Mutational Analysis of a Minibinder Against a Bradyrhizobium Ferredoxin

The binder covers a surface of loops, strands and short helical segments on the ferredoxin subunit of a non-heme iron oxygenase from an unclassified Bradyrhizobium. Acidic side chains and accessible backbone groups lie there beside a nonpolar patch, and the 80-residue minibinder meets them with two helices. All structures and binding outcomes described here come from computation, and none has been measured.

Target sequence: MAWQKITTRDRVSSDTPFAFTVGERNFALFQVESSYYALDNVCPHAFALMSDGFVEGDTVECPLHGALFHIPTGRCLGPPADADLRSYPVRLEDEQILVDV

Starting binder sequence: DALAELEALYQEKKRYSKPFRKVREKYSEEFAEERYEVLRQVKEFRRAVLAGEAPAGIEEIIASLRELVREVEAIIRRAQ

Predicted complex (target, then binder):
């Protein structure tokens, strides 16, 4: 794993998660209040990108079947999904968002 | 204008997401996939605008989103 410069703070909002790839792996950045979080982007239940879903507070809803996940931890909050999203460390350097993936 | 209409429709659709999730057994897998495709197109358009780009196709996106909102509302209403 290594720190990667992903994007700038102005590209990520609570209503607009930021999808990115490193190699063939899919990730998403989320903003909750003043903090940023990085999770796996593929819903563990079925192929759908979490970055296309709906964020409310600190939870994100998968856009396909509505599985809910806790953004700060990646924890699955119940059916239809039965596995967590992996979470990755995030660091801010001025306007740059870095993720350890 | 068209951007304001798109945003209003997106916020309306977002408002229905929780009640729609609760009626999951009332719609087909094919509808779930069609809904996701429309939402993906909307999210991609909105990201491009956030990035300062001038993406094309807003009228088709509005039409698709408007139809989606009508269908979602109808499903929720029938489930009540």
């Amino acid at each position: 794993m290594a720190w990667q410069k992903i994007t700038t703070r102005d590209r990520v909002s609570s209503d607009t998660p930021f999808a990115f790839t490193v190699g063939e792996r899919n990730f998403a950045l989320f903003q909750v209040e003043s903090s940023y979080y990085a999770l796996d982007n593929v819903c563990p239940h079925a192929f759908a990108l979490m970055s296309d879903g709906f964020v409310e507070g600190d939870t994100v809803e998968c856009p396909l079947h509505g599985a809910l996940f806790h953004i700060p931890t990646g924890r699955c909050l119940g059916p239809p999904a039965d596995a967590d999203l992996r979470s990755y460390p995030v660091r801010l350097e001025d306007e740059q968002i870095l993720v350890d993936v | 204008d068209a951007l304001a209409e798109l945003e209003a429709l997106y916020q309306e659709k977002k408002r229905y997401s929780k009640p729609f999730r609760k009626v999951r057994e009332k719609y087909s897998e094919e509808f779930a996939e069609e809904r996701y495709e429309v939402l993906r197109q909307v999210k991609e358009f909105r990201r491009a605008v956030l990035a300062g780009e001038a993406p094309a196709g807003i009228e088709e996106i509005i039409a698709s989103l408007r139809e989606l909102v009508r269908e979602v509302e109808a499903i929720i209403r029938r489930a009540q």

Initially, helix 1 of the binder runs past target Phe54 and Glu61, while helix 2 reaches from target His65 across Asp52 to Arg11. Mutations always refer to the binder. Each variant is made from, and compared with, the working design, meaning the best design so far.

1. Glu33Arg, Leu39Ile and Leu50Arg, all in helix 2, are together predicted to boost binding. Arg33 rests against target Leu64, which the glutamate only grazed, and Ile39 adds target Pro63 to the existing Phe54 contact. Arg50 keeps the leucine's packing against target Arg11 and Thr16 and hydrogen-bonds to the Asp10 backbone. No single mutation can be credited, and all three enter the working design.

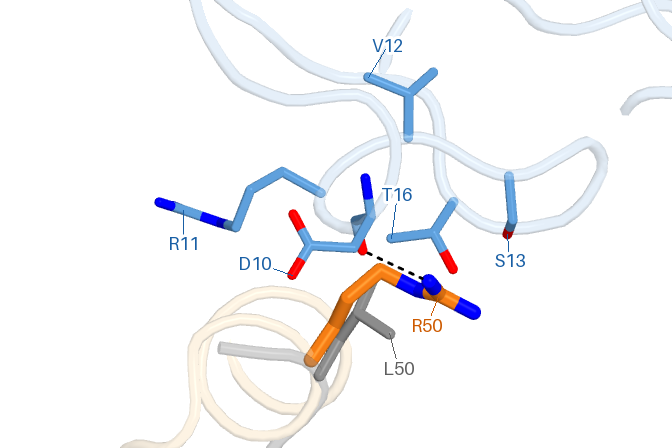
Leu50Arg near target Asp10, Arg11 and Thr16, with the old side chain gray, the new one orange and target residues blue. Throughout, dashed lines are the polar contacts of just the one model drawn; the text counts only contacts that most of the models share.

2. Ser17Arg, in helix 1, leaves predicted affinity about the same and is not kept. The serine scarcely reaches the target, whereas arginine lies against Phe54 and forms salt bridges with Glu56 and Glu61. Binder Lys43 and Arg46 lose their hydrogen bonds to the target Asp15 backbone, which may offset the gain.

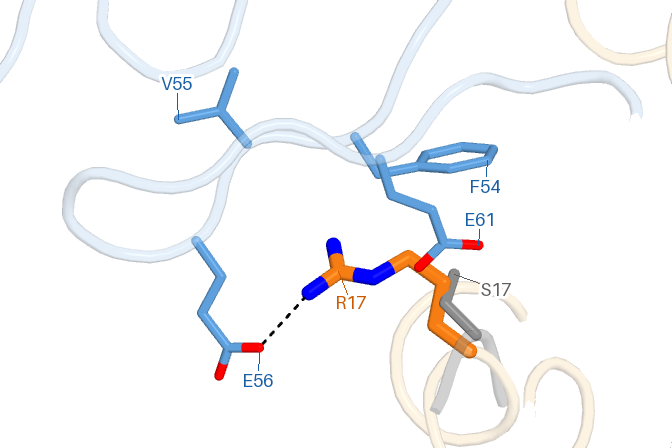
Ser17Arg beside target Phe54, Glu56 and Glu61.

3. Combining Lys14Arg, Glu29Gln and Ile39Asp gives a far poorer predicted binder, with no reliable placement on the target. In the working design, Lys14 pairs with target Asp15, Glu29 hydrogen-bonds to His65, and Ile39 covers Phe54 and Pro63. A carboxylate on that nonpolar patch is a plausible cause, although the mutations are not separated.

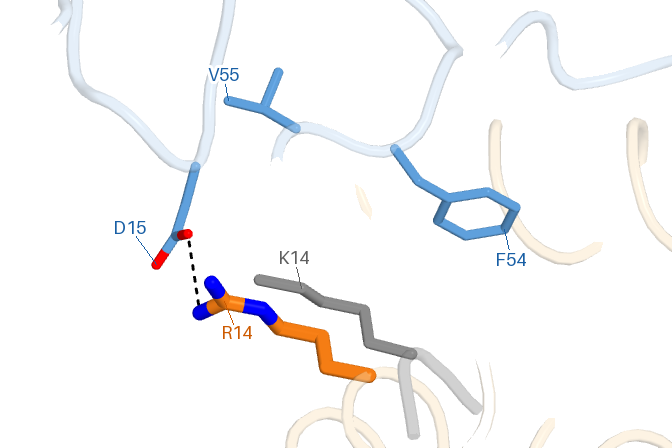
Lys14Arg with target Asp15, Phe54 and Val55.

4. The predicted effect of Arg24Tyr, in helix 1, is strongly negative. Tyrosine retains the contact with target Pro80 and adds His65. Elsewhere, binder Ile39 leaves target Pro63 and two hydrogen bonds to the Asp15 backbone disappear, while other polar contacts form. These mixed changes do not readily explain so large a loss.

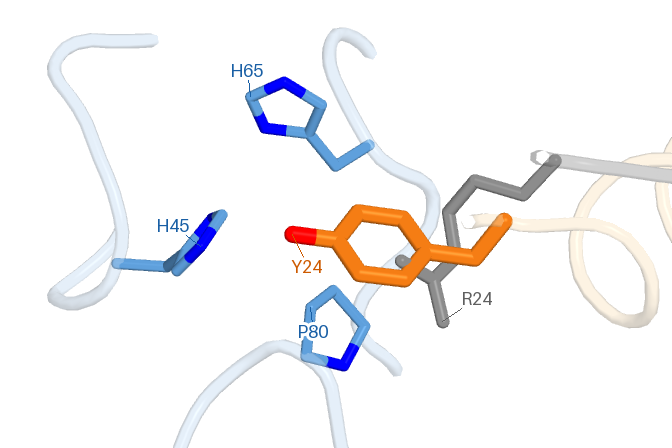
Arg24Tyr near target His65 and Pro80.

5. Ile39Val, Arg46Val and Arg47Glu are jointly predicted to diminish binding. The smaller Val39 loses target Phe54 and Pro63, and replacing the arginines removes their salt bridges to target Asp15 and Asp52, with no stable contact in return. Helix 2 probably suffers from reduced packing, a worse charge match, or both.

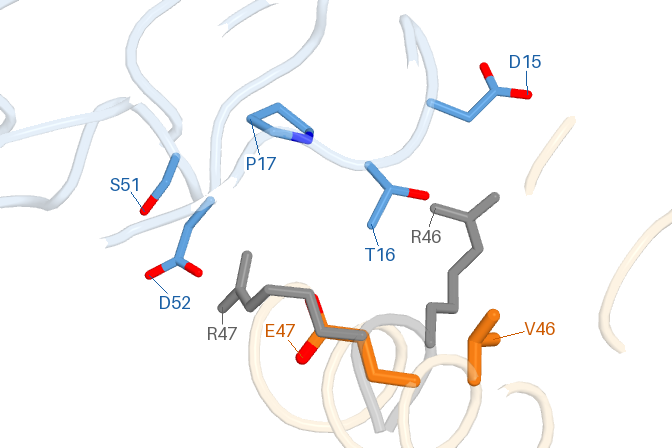
Arg47Glu and Arg46Val with target Asp15, Ser51 and Asp52.

6. With Lys43Glu, in helix 2, predicted affinity is essentially unchanged, and the working design stands. Glutamate still lies against target Asp52 but lacks the lysine's hydrogen bonds to the Asp15 and Gly53 backbones. Tolerance of this reversal suggests that the lysine brings little net benefit.

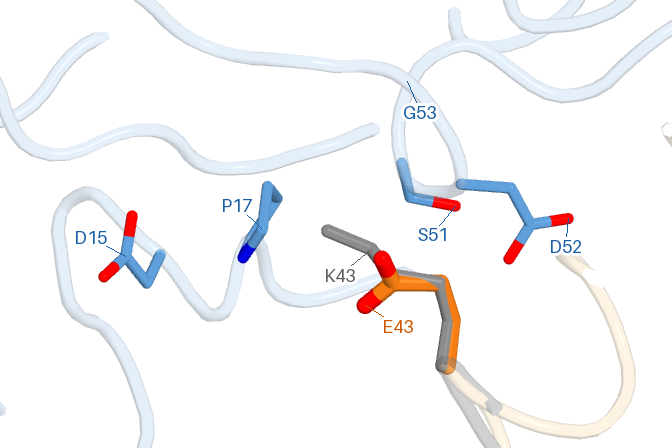
Lys43Glu among target Asp15, Asp52 and Gly53.

7. Lys13Arg has a neutral predicted effect and is not adopted. Both residues reach from helix 1 to target Phe54, so one long, positively charged side chain apparently serves as well as the other.

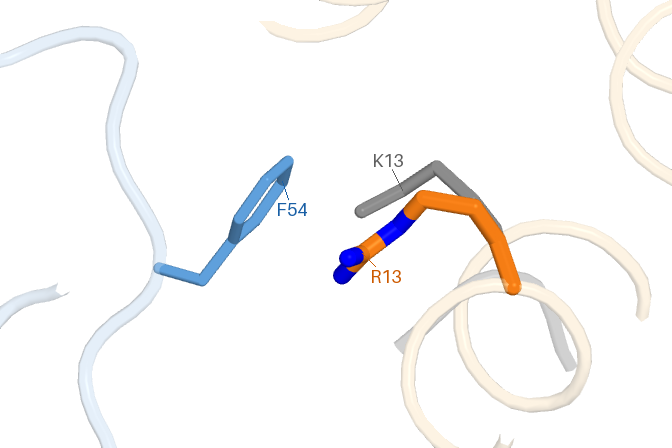
Lys13Arg beside target Phe54.

8. Lys43Gln is predicted to boost binding greatly and joins the working design. Glutamine stays against target Asp52 without the lysine's backbone hydrogen bonds, while binder Lys14 gains a bond to the target Val55 backbone and Arg50 settles against target Asp10. Since glutamate gave no such benefit, a neutral amide may suit this site better than either charge, perhaps because it costs less to withdraw from water.

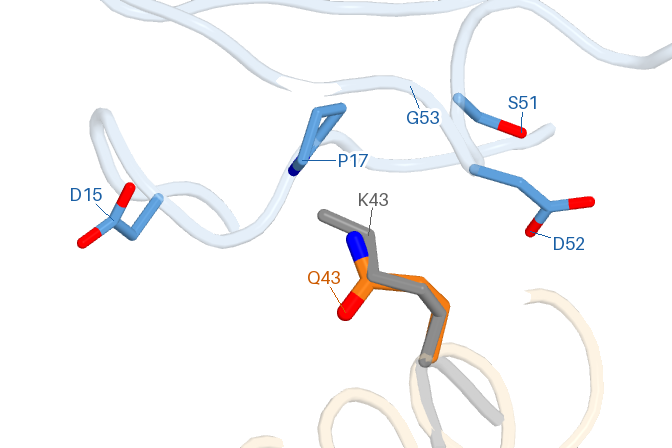
Lys43Gln among target Asp15, Asp52 and Gly53.

9. Predicted affinity is lower with Tyr36Phe, in helix 2. The ring still meets target Ala48, Pro63 and Leu64, but the hydrogen bonds to Asp52 and the Leu49 backbone are gone, as is the packing against Asp52. The tyrosine hydroxyl thus appears to anchor the ring to the polar edge of this site.

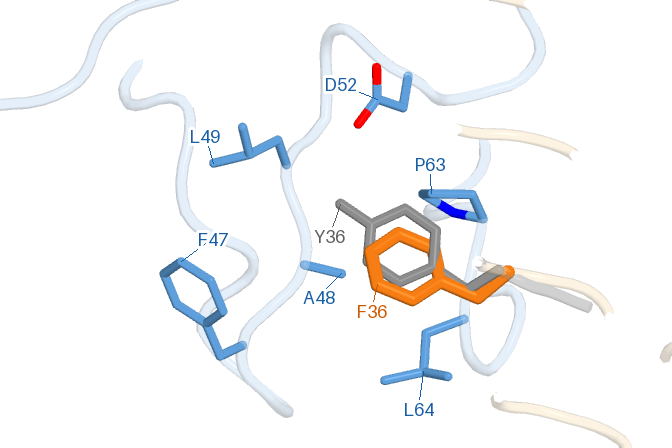
Tyr36Phe with target Ala48, Leu49, Asp52, Pro63 and Leu64.

10. Arg40Glu, Arg46Phe and Ala51Leu together have a strongly negative predicted effect, and no dependable complex emerges. The original helix 2 residues contact target Asp52, the Asp15 backbone and Arg11, respectively. Repulsion from Asp52, a lost hydrogen bond and crowding at Arg11 could each contribute.

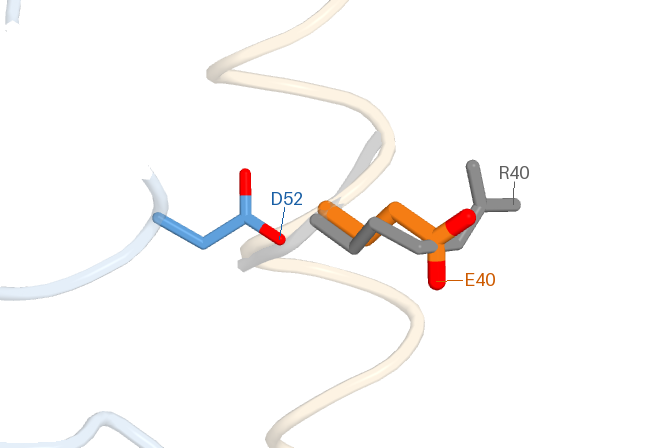
Arg40Glu near target Asp52, with the variant superimposed on the earlier design's pose.

11. The variant carrying Tyr36Arg, Arg47Tyr and Ala51Ile is a much poorer predicted binder whose position on the target is uncertain. It replaces both the tyrosine that hydrogen-bonds to target Asp52 and the arginine that pairs with it, and adds bulk beside target Arg11. Disruption around Asp52 is a likely, though unisolated, cause.

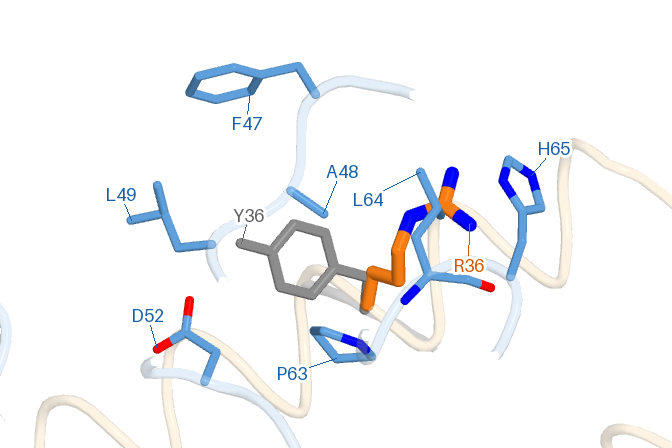
Tyr36Arg overlaid on the earlier design's pose, with target Leu49, Asp52 and Pro63.

12. Arg35Met, Ile39His and Ala51Thr, all in helix 2, give lower predicted affinity. Methionine cannot make the arginine's hydrogen bond to the target Pro63 backbone. His39 still touches target Phe54 and Pro63, though with a more polar side chain, and Thr51 still touches Arg11. These contacts alone do not identify the responsible mutation.

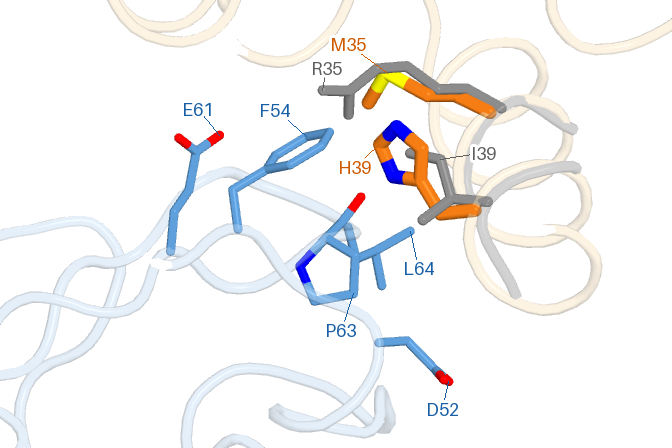
Ile39His and Arg35Met near target Phe54, Pro63 and Leu64.

13. Glu44Asp makes no appreciable difference to predicted binding and is set aside. The helix 2 glutamate has no persistent target contact, and the aspartate sits near the like charge of target Asp52, apparently at little cost.

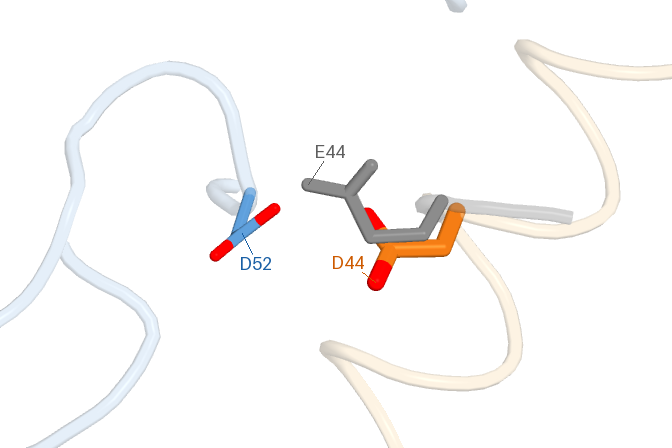
Glu44Asp beside target Asp52.

14. Together, Arg21His, Arg35Trp and Tyr36Trp are predicted to diminish binding sharply, leaving no trustworthy bound arrangement. Binder Arg21 had formed a salt bridge with target Glu61, Arg35 had bonded to the Pro63 backbone, and Tyr36 to Leu49 and Asp52. Losing these groups may be compounded by the bulk of adjacent tryptophans.

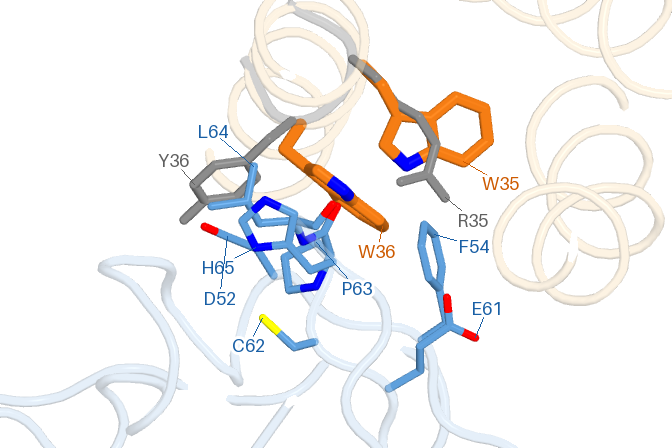
Tyr36Trp and Arg35Trp overlaid on the earlier design's pose, with target Asp52, Pro63 and Leu64.

15. Tyr10Phe, in helix 1, yields a comparable predicted binder and is not retained. Either ring rests on target Phe54, so this hydroxyl, unlike that of binder Tyr36, seems dispensable. Binder Gln43 also gains hydrogen bonds to the backbone of target Asp52 and Gly53.

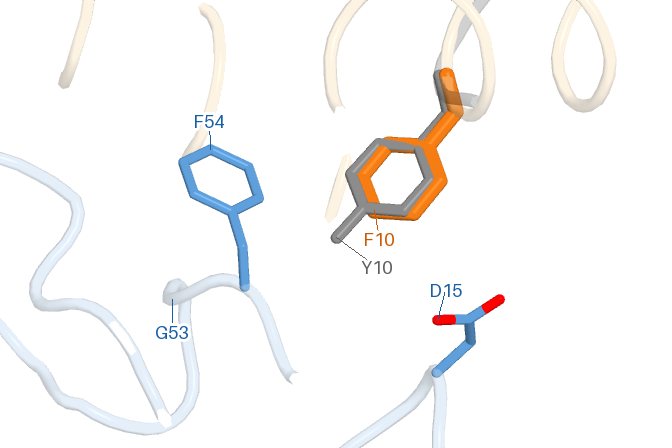
Tyr10Phe with target Asp15, Gly53 and Phe54.

16. Arg35Met alone has a positive predicted effect and is carried into the working design. The hydrogen bond to target Pro63 is lost, and methionine only brushes Pro63 and Leu64. Meanwhile, binder Ser17 meets target Phe54 and Gln43 bonds to the Asp52 and Gly53 backbones. The benefit may be indirect, although the same Gln43 bonds brought no gain in variant 15. The loss in variant 12 now appears to involve Ile39His, Ala51Thr or both.

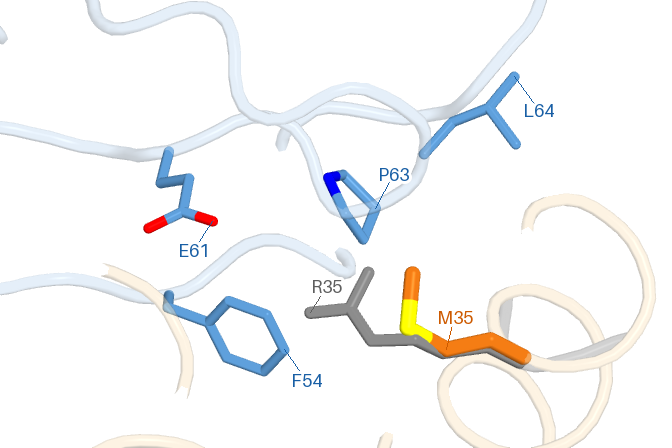
Arg35Met near target Pro63 and Leu64.

17. Predicted affinity holds roughly steady with Arg50Tyr, so arginine stays. Tyrosine gives up the hydrogen bond to the target Asp10 backbone but adds Val12 and Ser13 to the contacts with Arg11 and Thr16. Broader packing plausibly compensates for the missing bond.

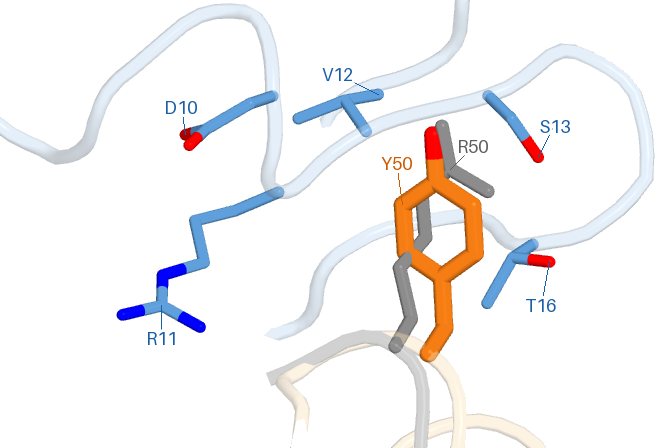
Arg50Tyr with target Asp10, Arg11, Val12, Ser13 and Thr16.

18. Tyr10His, Arg21Met and Arg47Asn give far lower predicted affinity, and the binder cannot be placed with confidence. The ring facing target Phe54 becomes more polar, and the arginines paired with target Glu61 and Asp52 are replaced by neutral residues. Losing a salt bridge from each helix is a reasonable, but untested, explanation.

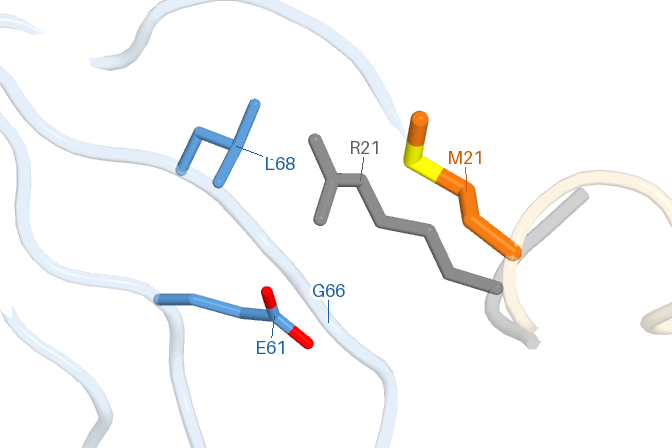
Arg21Met overlaid on the earlier design's pose, with target Glu61, Gly66 and Leu68.

The best design overall is variant 16, a far better predicted binder than the start, with a confidently modelled interface. It carries Glu33Arg, Arg35Met, Leu39Ile, Lys43Gln and Leu50Arg.

Final binder sequence: DALAELEALYQEKKRYSKPFRKVREKYSEEFAREMYEVIRQVQEFRRAVRAGEAPAGIEEIIASLRELVREVEAIIRRAQ

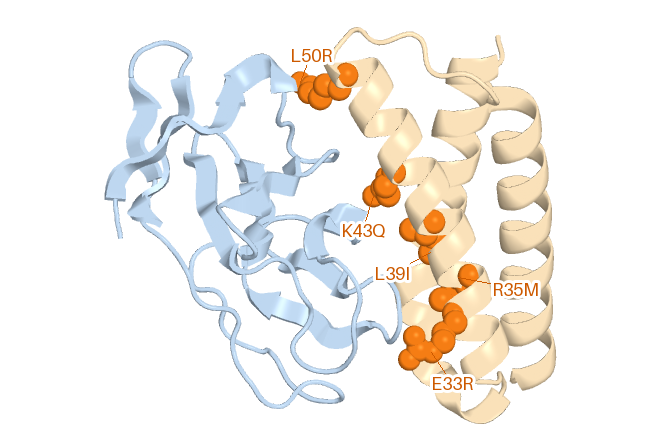
The final complex, with the target pale blue, the binder pale orange and side chains that differ from the start as orange spheres.

Against this target, the predictions favor a binder organized around target Asp52 and Phe54. Single mutations give the clearest preferences: tyrosine at binder position 36, supplying both a ring and a hydroxyl; neutral glutamine at 43; and methionine over arginine at 35. Target Phe54 is covered by an aromatic ring at binder position 10, together with Lys14 and the nonpolar Ile39. Combined mutations suggest, less firmly, keeping that isoleucine and the arginines at 21, 40, 46 and 47, which face target Glu61, Asp52 and Asp15. Binder positions 13, 17, 44 and 50 tolerate the single replacements tried, so extra contacts need not raise predicted affinity. The predictions disfavor tyrosine at 24, loss of the hydroxyl at 36, and combinations that put a smaller or polar residue at 39 or strip arginines from the acidic surface.